# A nanobody against a secreted protein from Cyanophyceae

Target, a secreted cyanobacterial protein or possibly one domain of it: MKLTNSVLAIALLSASFSVSLTARADTVNARCSVYPKGEDRASWNGSCTFSQRQGSVEIQLQNGKRYDLRPVGNRPNQYRDQNGRSAYREMDGDRQIYRLARESVYVTFDAPEENSGSPENSGGTQPSAGTPVSRLQDLVGARAGQAENAVKQRGYQFVKSSSEGNSVYSYWLEKRTNYCVTIRTEQGRYQSIVYAGGPFDCQN

Starting binder, a 113-residue nanobody: DVQLVESGGGLVQPGGSLRLSCAASESTFSNLVMAWYRQGPGEQRELVAVISSRGSARYADSVKGRFTISRDNAKNMVYLLMSNLRPEDTAVYYCNRLAWDPWGQGTQVTVSS

A model of the two together, with the target as the first chain:
């Protein structure tokens, strides 16, 4: 007499319902791009959601990747990721850039709020070319020979220079971010101090 | 630093409307992503709406279809038009640059019968 009691397996399906709600109420739609460190091409572009609660930031990519960033004390733009590693945020106009341990996540809000099927690529790991370097703008108009020490003391490393016509272009690495900076000098005075828009000009 | 002053809050009945205003200093306002946040009683301050420098708007799901964020870059103003207000919209509302630390005093919105 063979009695197979398979009915008891169904009773175990009454296990705890997941408290994880299917949606978080206070997220906004955005577009995200992911750049591995040292890469000038995104490894991923697409739709994402962005939220902030009491300074903590959550970014959820449509591919399932999630970033949880906790603020570090009262230090502006400083975070710890979900693994306790240091991260920091930069702003470049409409772009929010989260510099993490192994990659950077770019967040923008300019795309339509609908689910478009065509992700767009926005340049490399740098701010847009021609974006003013706010930390150095007080040096615009200064004599290059006198201002150079101030640039170095503010955490910029000279890489190279080149001349074109009446202009000298010097390229500087912002040590804090590894962003490439271009200083245009004419008649011995700084005329503009801007980001180069990519790492290329800071490579020898 | 951009200085931000929120205004336009008040007491309103459920289903009512309010328009919040945010006055910013002159400097680089037109280049910034601006946002409205709110903090209800005993709650964390949370993002409600975002507007890009070009006027592209995004909303948290809880307010989508009821709230409208807009900006006037010539006047350095950001607005939040709130319609069909509910008791759960009761909060102090803050305007700020997206994900920025310094906060204004905010403006209280109370939705109560």
């Amino acid at each position: 007499m063979k009695l197979t009691n398979s009915v008891l397996a169904i009773a175990l399906l009454s296990a705890s319902f997941s408290v994880s709600l299917t949606a978080r109420a206070d997220t906004v739609n955005a577009r995200c791009s992911v750049y591995p460190k040292g890469e000038d091409r995104a490894s991923w572009n697409g739709s994402c959601t962005f939220s902030q609660r009491q300074g903590s930031v959550e970014i959820q990519l449509q591919n399932g990747k999630r970033y949880d960033l906790r603020p570090v004390g009262n230090r502006p733009n400083q975070y710890r990721d979900q693994n306790g590693r240091s991260a920091y945020r930069e702003m470049d106009g409409d772009r929010q850039i989260y510099r993490l341990a192994r990659e950077s996540v770019y967040v923008t809000f300019d795309a339509p709020e609908e689910n478009s099927g065509s992700p767009e690529n926005s340049g490399g790991t740098q701010p847009s070319a021609g974006t003013p370097v706010s930390r150095l703008q007080d040096l615009v108009g200064a004599r290059a020979g006198q201002a150079e020490n101030a640039v170095k003391q503010r955490g910029y490393q000279f890489v190279k220079s080149s001349s074109e016509g009446n202009s000298v272009y010097s390229y500087w690495l912002e040590k804090r971010t590894n962003y490439c900076v271009t200083i245009r000098t004419e008649q011995g005075r700084y005329q503009s101090i801007v980001y180069a828009g990519g790492p290329f000009d800071c490579q020898n | 630093d951009v200085q931000l002053v929120e205004s336009g809050g008040g007491l309103v009945q459920p289903g009512g409307s309010l328009r919040l205003s945010c006055a910013a200093s002159e400097s680089t306002f037109s280049n910034l992503v601006m946002a409205w946040y709110r903090q209800g009683p005993g709650e964390q301050r949370e993002l409600v709406a975002v507007i890009s420098s070009r006027g592209s708007a995004r909303y948290a799901d809880s307010v989508k279809g009821r709230f409208t964020i807009s900006r006037d870059n010539a006047k350095n103003m950001v607005y939040l038009l709130m319609s069909n207000l509910r008791p759960e919209d009761t909060a102090v509302y803050y305007c700020n640059r997206l994900a920025w630390d310094p906060w204004g005093q905010g403006t209280q919105v109370t939705v109560s019968s």

The site comprised target strands bearing V28, N29, F50, Q52, R53, R89 and Q96, together with loops around D26, Q54, D94 and F109 to A111. The nanobody met it with both its framework and its complementarity-determining regions (CDRs). Numbering is sequential along each chain and follows no antibody scheme.

All structures and effects described here were computed, and none was measured. Each mutant was made from, and compared with, the best design up to that point, called the template.

1. R54G+A99F was predicted to weaken binding greatly, and gave no reliable complex. In the template, R54 of CDR2 had only grazed target D94 and D110, whereas A99 of CDR3 had hydrogen-bonded through its backbone to target Q52 and R89. A phenyl ring may have crowded those bonds, although glycine could also have loosened CDR2.

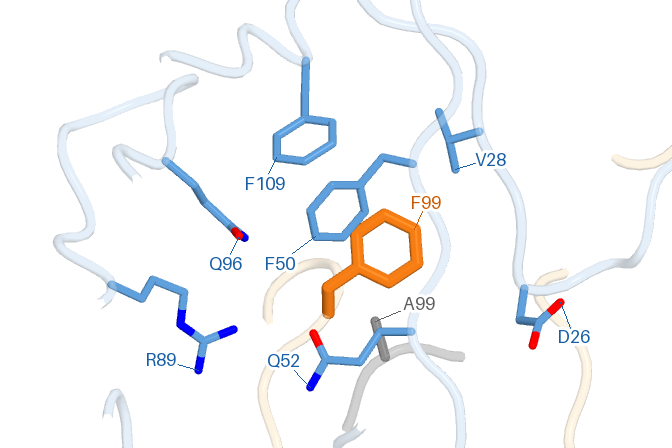
A99F near target F50, Q52 and R89, with the old side chain gray, the new one orange and target residues blue. Dashes in these pictures mark polar contacts in a single prediction; only those that persist from model to model count as bonds in the text.

2. Modelled binding after V50Y+L98S fell far below that of the template, with no dependable pose. Binder V50, in CDR2, had rested on target F109, and L98, in CDR3, on target F50, Q96 and F109. The mutations acted on one largely hydrophobic patch, plausibly overfilling it at position 50 while withdrawing nonpolar surface at 98.

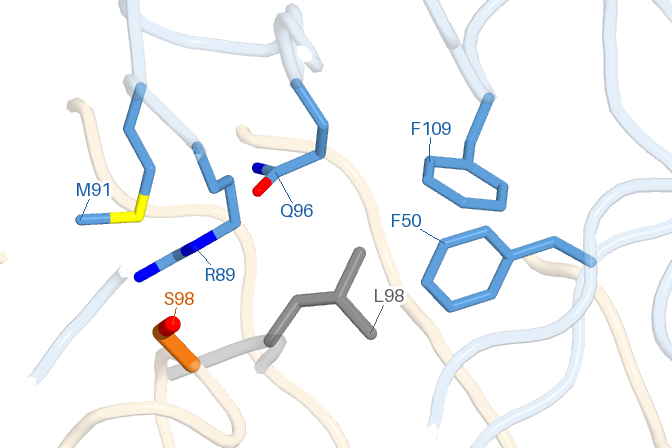
L98S, overlaid on the template's pose, near target F50, Q96 and F109.

3. L32I+Y59H left the predicted hold on the target tighter, and the mutant became the template. In CDR1, I32 brushed target G93 and D94, where leucine had made no consistent contact. In CDR2, H59 stayed as marginal to target T27 and V28 as tyrosine had been. The new packing came from their neighbors, binder V33 on target F109 and binder R58 on target V28, which suggested an indirect effect.

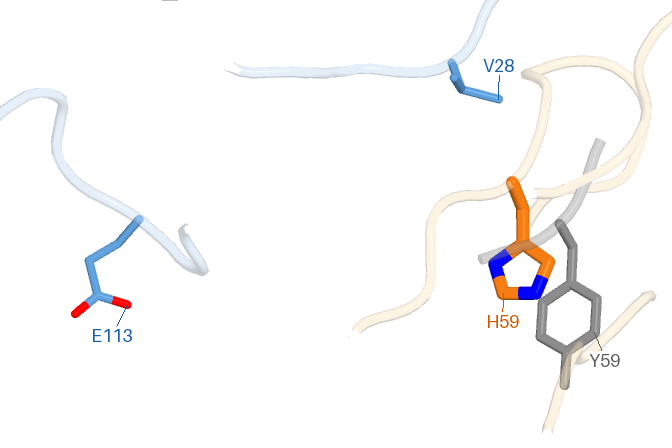
Y59H near target V28 and E113.

4. The S53I+A99P mutant performed worse than the template in the prediction. Isoleucine in CDR2 kept the backbone hydrogen bond to target D94 but could not replace the one from the serine hydroxyl. Proline, which has no amide hydrogen, lay against target Q52 and R89 without alanine's backbone bonds. The binder also lost its E46 salt bridge to target R53 and its S52 bond to target D110. New contacts, including a salt bridge from binder R54 to target D94, apparently did not compensate.

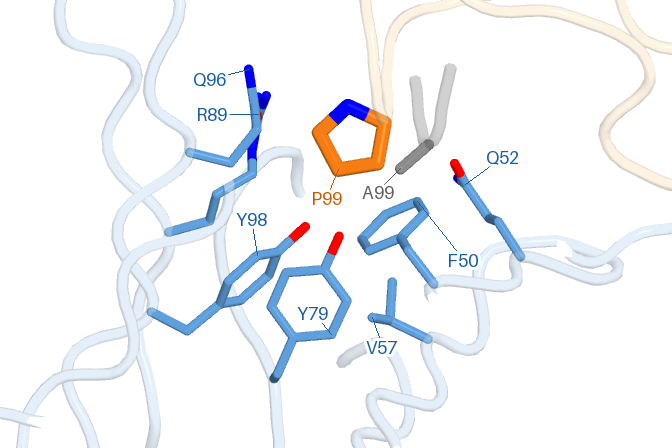
A99P near target F50, Q52 and R89.

5. S53P+R54E was predicted to be highly detrimental, and no pose could be trusted. Proline removed both the hydroxyl and the amide hydrogen with which binder S53 could engage target D94. Glutamate put a negative charge close to target D94 and D110. Either change could have spoiled the fit to these acidic loops.

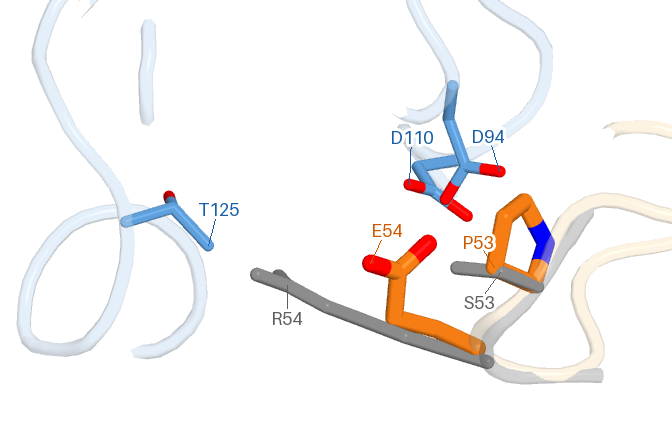
S53P+R54E, overlaid on the template's pose, near target D94 and D110.

6. V33I+R58L weakened computed binding. In CDR1, isoleucine retained valine's contacts with target D94 and F109 and also reached R95. In CDR2, arginine had hydrogen-bonded to the target backbone at N29, F109 and A111, whereas leucine merely lay against F109 and E113. Binder S56 also lost its bond to the F109 backbone. These polar losses probably outweighed the packing gained.

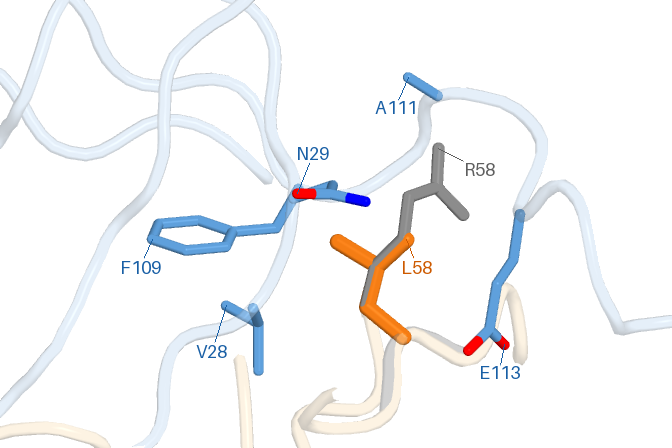
R58L near target N29, F109 and A111, with the template overlaid on the mutant's pose.

7. With I32D+R58H, modelled binding rose, and this mutant replaced the template. Aspartate at binder position 32 remained peripheral to target G93 and D94. Histidine preserved arginine's hydrogen bonds to the target backbone at N29, F109 and A111, and packed against F109 and E113. Binder S56 gained a bond to the target A111 backbone, and binder H59 bonded to target E113. The compact ring may have let CDR2 settle closer, though its contribution was not isolated.

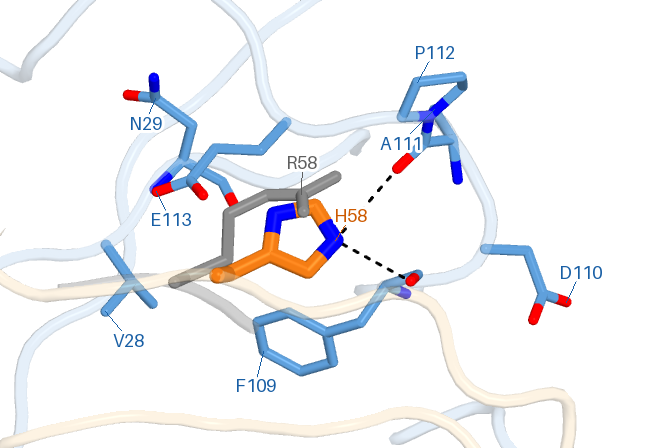
R58H near target N29, F109, A111 and E113.

8. V50F+L98W left the predicted grip much looser, with no credible complex. Binder V50 had contacted target V28 and F109, and binder L98 target F50, Q96 and F109. Both replacements were hydrophobic, so the likelier difficulty was fitting two large rings against a surface already lined with phenylalanines.

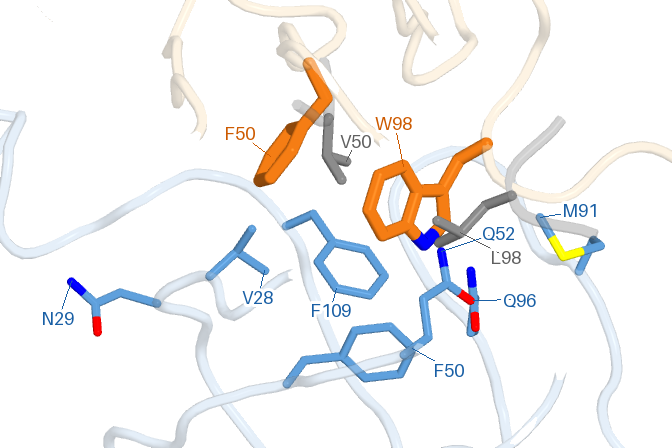
V50F+L98W near target V28, F50, Q96 and F109.

9. In the model, the H58F+W100Y mutant fared far worse than the template. Phenylalanine lay on target F109 and D110 but offered nothing to the backbone groups that histidine had bonded, and binder S56 lost its bonds to that loop too. In CDR3, tyrosine scarcely reached target R89, whereas tryptophan had covered Q54, G55 and P71. An aromatic ring alone seemed insufficient at 58, although the lost tryptophan contacts may have shared in the effect.

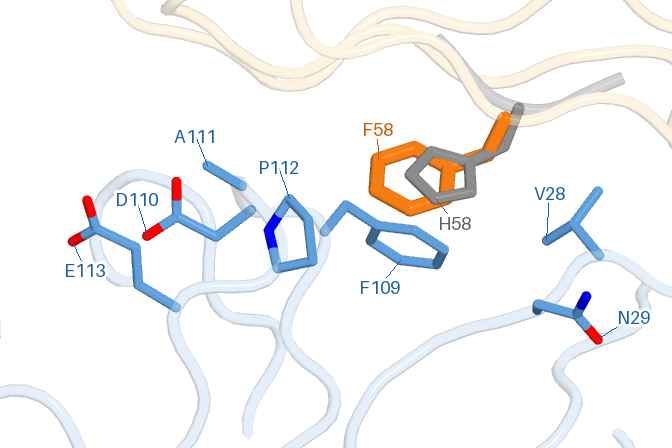
H58F near target N29, F109, D110 and A111.

10. V33N+H58E was predicted to be strongly unfavorable, and the binder shifted on the target. Asparagine exchanged valine's packing on target D94 and F109 for a hydrogen bond to the D94 backbone. Glutamate touched target N29 and F109 without histidine's bonds, and the links from binder S56 to target A111 and binder H59 to target E113 disappeared. A carboxylate cannot donate to backbone carbonyls, and nearby target D110 and E113 may have repelled it.

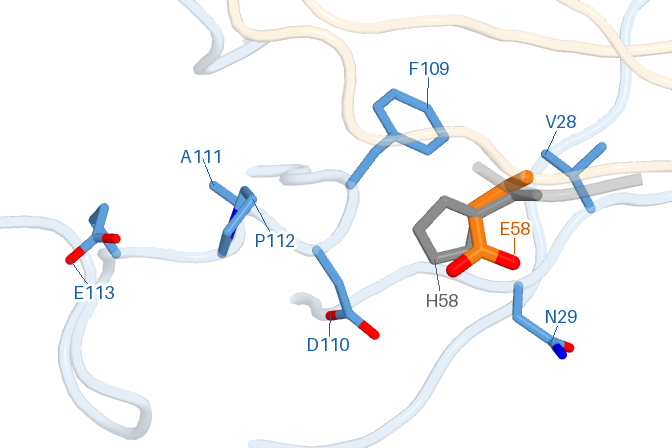
H58E near target N29, F109, D110 and E113.

11. V50M+W100D sharply reduced predicted binding and left the pose unresolved. Methionine put a longer, flexible chain where valine had fitted against target V28 and F109. Aspartate replaced the broad indole that had lain on target Q54, G55 and P71 with a small charged group. Crowding and lost surface were both plausible causes.

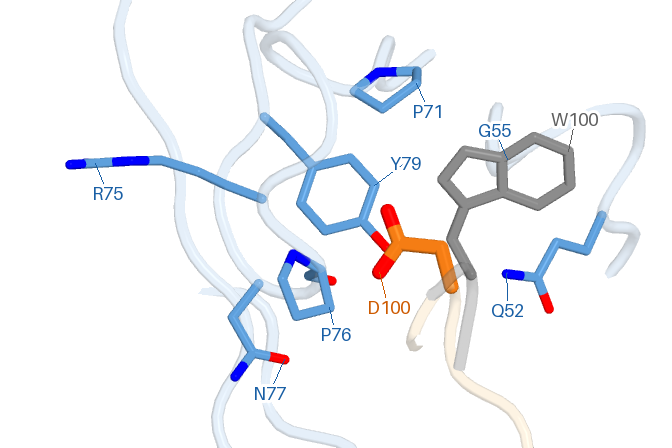
W100D, overlaid on the template's pose, near target G55, P71 and P76.

12. After N31S+D32I, computed binding moved upward, and the mutant was adopted as the template. Both CDR1 positions stayed at the fringe, S31 near target G93 and I32 near G93 and D94. Binder V33 gained a backbone bond to target D94, and binder D61 one to target D26, while binder S62 lost contact with target A25. The mutated side chains' own contacts did not explain the gain. Since position 32 had now changed in both directions in improved mutants, no preference for isoleucine or aspartate could be inferred.

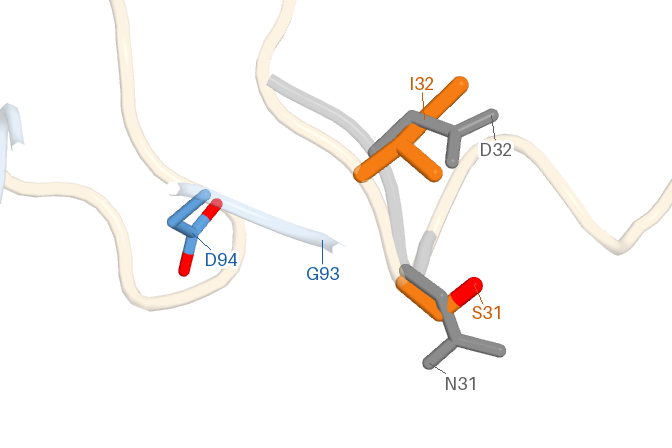
N31S+D32I near target G93 and D94, with the template overlaid on the mutant's pose.

13. S53Q+H58N loosened the modelled hold on the target. Glutamine kept the backbone bond to target D94, but its side chain only packed there, without serine's hydrogen bond. Asparagine still bonded to the target F109 backbone but gave up histidine's bond to N29 and its packing on F109. Binder R54 gained a salt bridge to target D94 as binder V33 lost its bond to that residue. Polarity without the original shapes was apparently not enough.

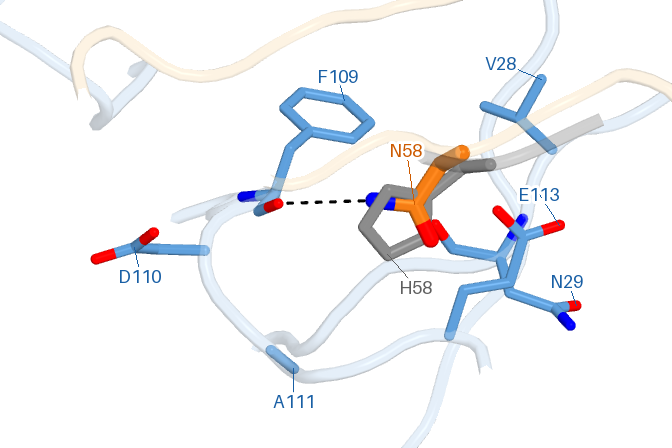
H58N near target N29 and F109.

14. The H58F+L98Y mutant was computed to bind far less well than the template, and no convincing pose emerged. Phenylalanine again removed the side-chain bonds to the target backbone at N29 and F109. Binder L98 had packed against target Q96 while its backbone bonded to Q52 and R89, an arrangement that a bulky phenol may have disturbed.

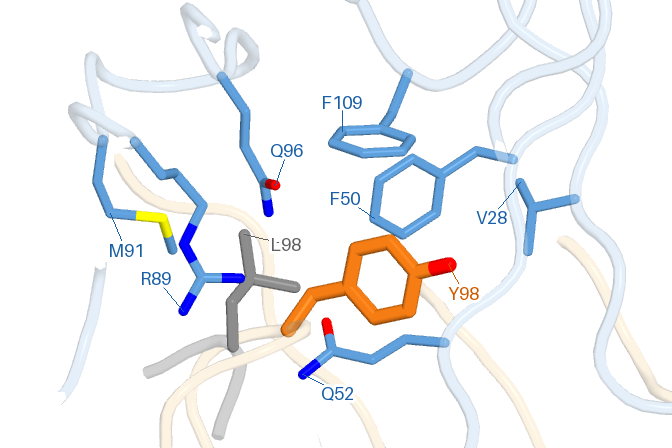
L98Y near target F50, Q52, R89 and Q96.

15. S31N+S52K was predicted to harm binding severely, with no reliable placement of the binder. N31 had been tolerated in earlier templates, so suspicion fell on position 52 in CDR2. There, serine had sat against target D94 and hydrogen-bonded to D110. Lysine complemented their charge but was probably too long for the space.

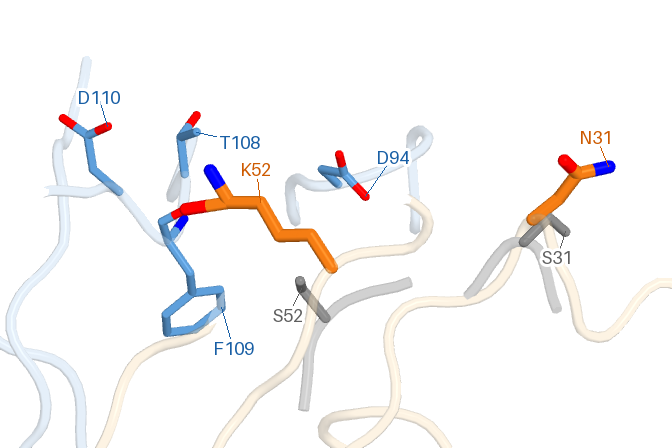
S31N+S52K near target D94, F109 and D110.

16. V50W+R54N greatly weakened predicted binding, and the pose was uncertain. Tryptophan replaced the small valine against target F109, while asparagine removed a positive charge only loosely associated with target D94 and D110. Every enlargement at binder position 50 had now accompanied the loss of a dependable pose. This pointed to a steric limit, although each had come with a second mutation.

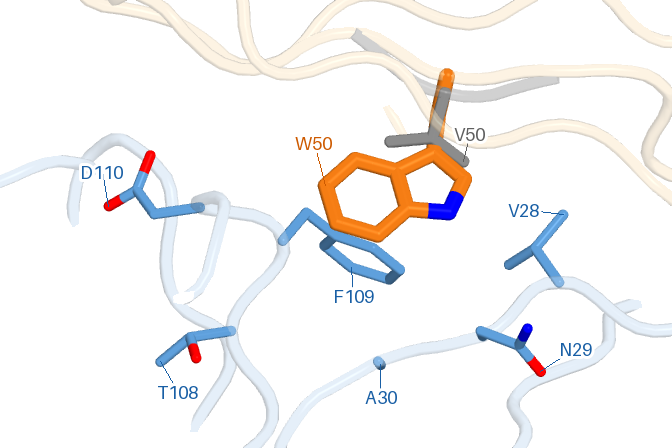
V50W, overlaid on the template's pose, near target V28, N29 and F109.

17. Modelled binding after V33D+L98I dropped below that of the template. Aspartate lost valine's packing and backbone bond at target D94, a residue of like charge, and the backbone bonds from binder S53 to target D94 and binder D61 to target D26 also went. Isoleucine packed against target F50, Q96 and F109 and kept the bond to R89, though not that to Q52. The acid therefore seemed the more disruptive change.

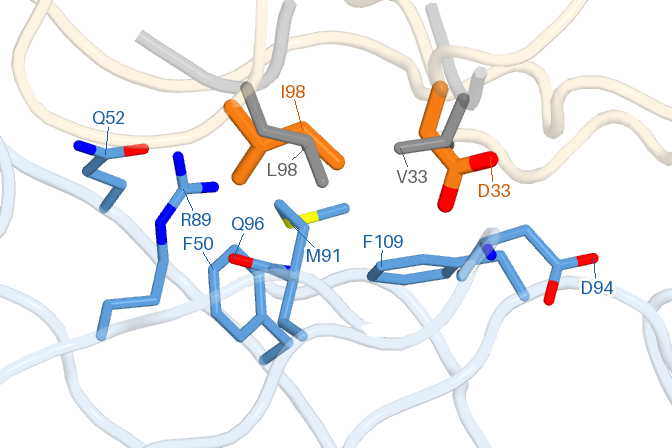
V33D+L98I near target F50, D94, Q96 and F109.

18. S53T+S56V left the predicted hold weaker than the template's. Threonine preserved both hydrogen bonds to target D94 and added packing. Valine, in CDR2, still touched target D110 but lacked the hydroxyl that had bonded to the backbone of F109 and A111. That loss was the more evident cause, although binder V33 also lost its bond to target D94, and binder E46 its packing on target R53.

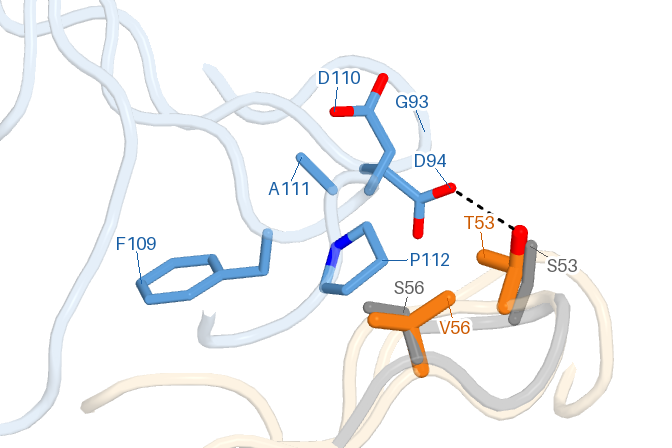
S53T+S56V near target D94, F109, D110 and A111.

The best design was mutant 12, which differed from the start by N31S+L32I+R58H+Y59H. It was predicted to bind far better than the starting nanobody, with a confidently modelled interface.

Final binder: DVQLVESGGGLVQPGGSLRLSCAASESTFSSIVMAWYRQGPGEQRELVAVISSRGSAHHADSVKGRFTISRDNAKNMVYLLMSNLRPEDTAVYYCNRLAWDPWGQGTQVTVSS

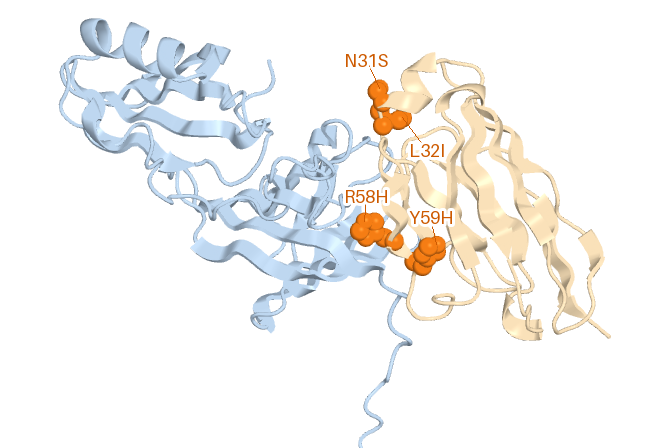
The final complex, with the target pale blue, the binder pale orange and side chains that differ from the start as orange spheres.

The predictions favored a binder that met this target's acidic loops and exposed backbone with compact hydrogen-bonding side chains. Serines at binder positions 52, 53 and 56 served target D110, D94 and the F109 and A111 backbone, respectively. Histidine at 58 both bonded to the backbone of target N29 and F109 and packed on F109. Modest aliphatic residues suited the rest: V33 against target D94, V50 against F109, and L98 against Q96, with its backbone bonded to Q52 and R89. The framework, never mutated, supplied binder Y37, R45 and L47 along target Q52 and Q54, an E46 salt bridge to target R53, and contacts from positions 60 to 62 with target D26.

Improvements came with changes at 58 and at the peripheral positions 31, 32 and 59. Because mutations were always paired, individual preferences remained inferences. On that footing, the predictions argued against larger residues at 50 and 52, aromatics or serine at 98, loss of the hydroxyl at 53 or 56, and nonpolar residues at 58. They also disfavored acids at 33, 54 and 58, and gave no support for replacing A99 or W100.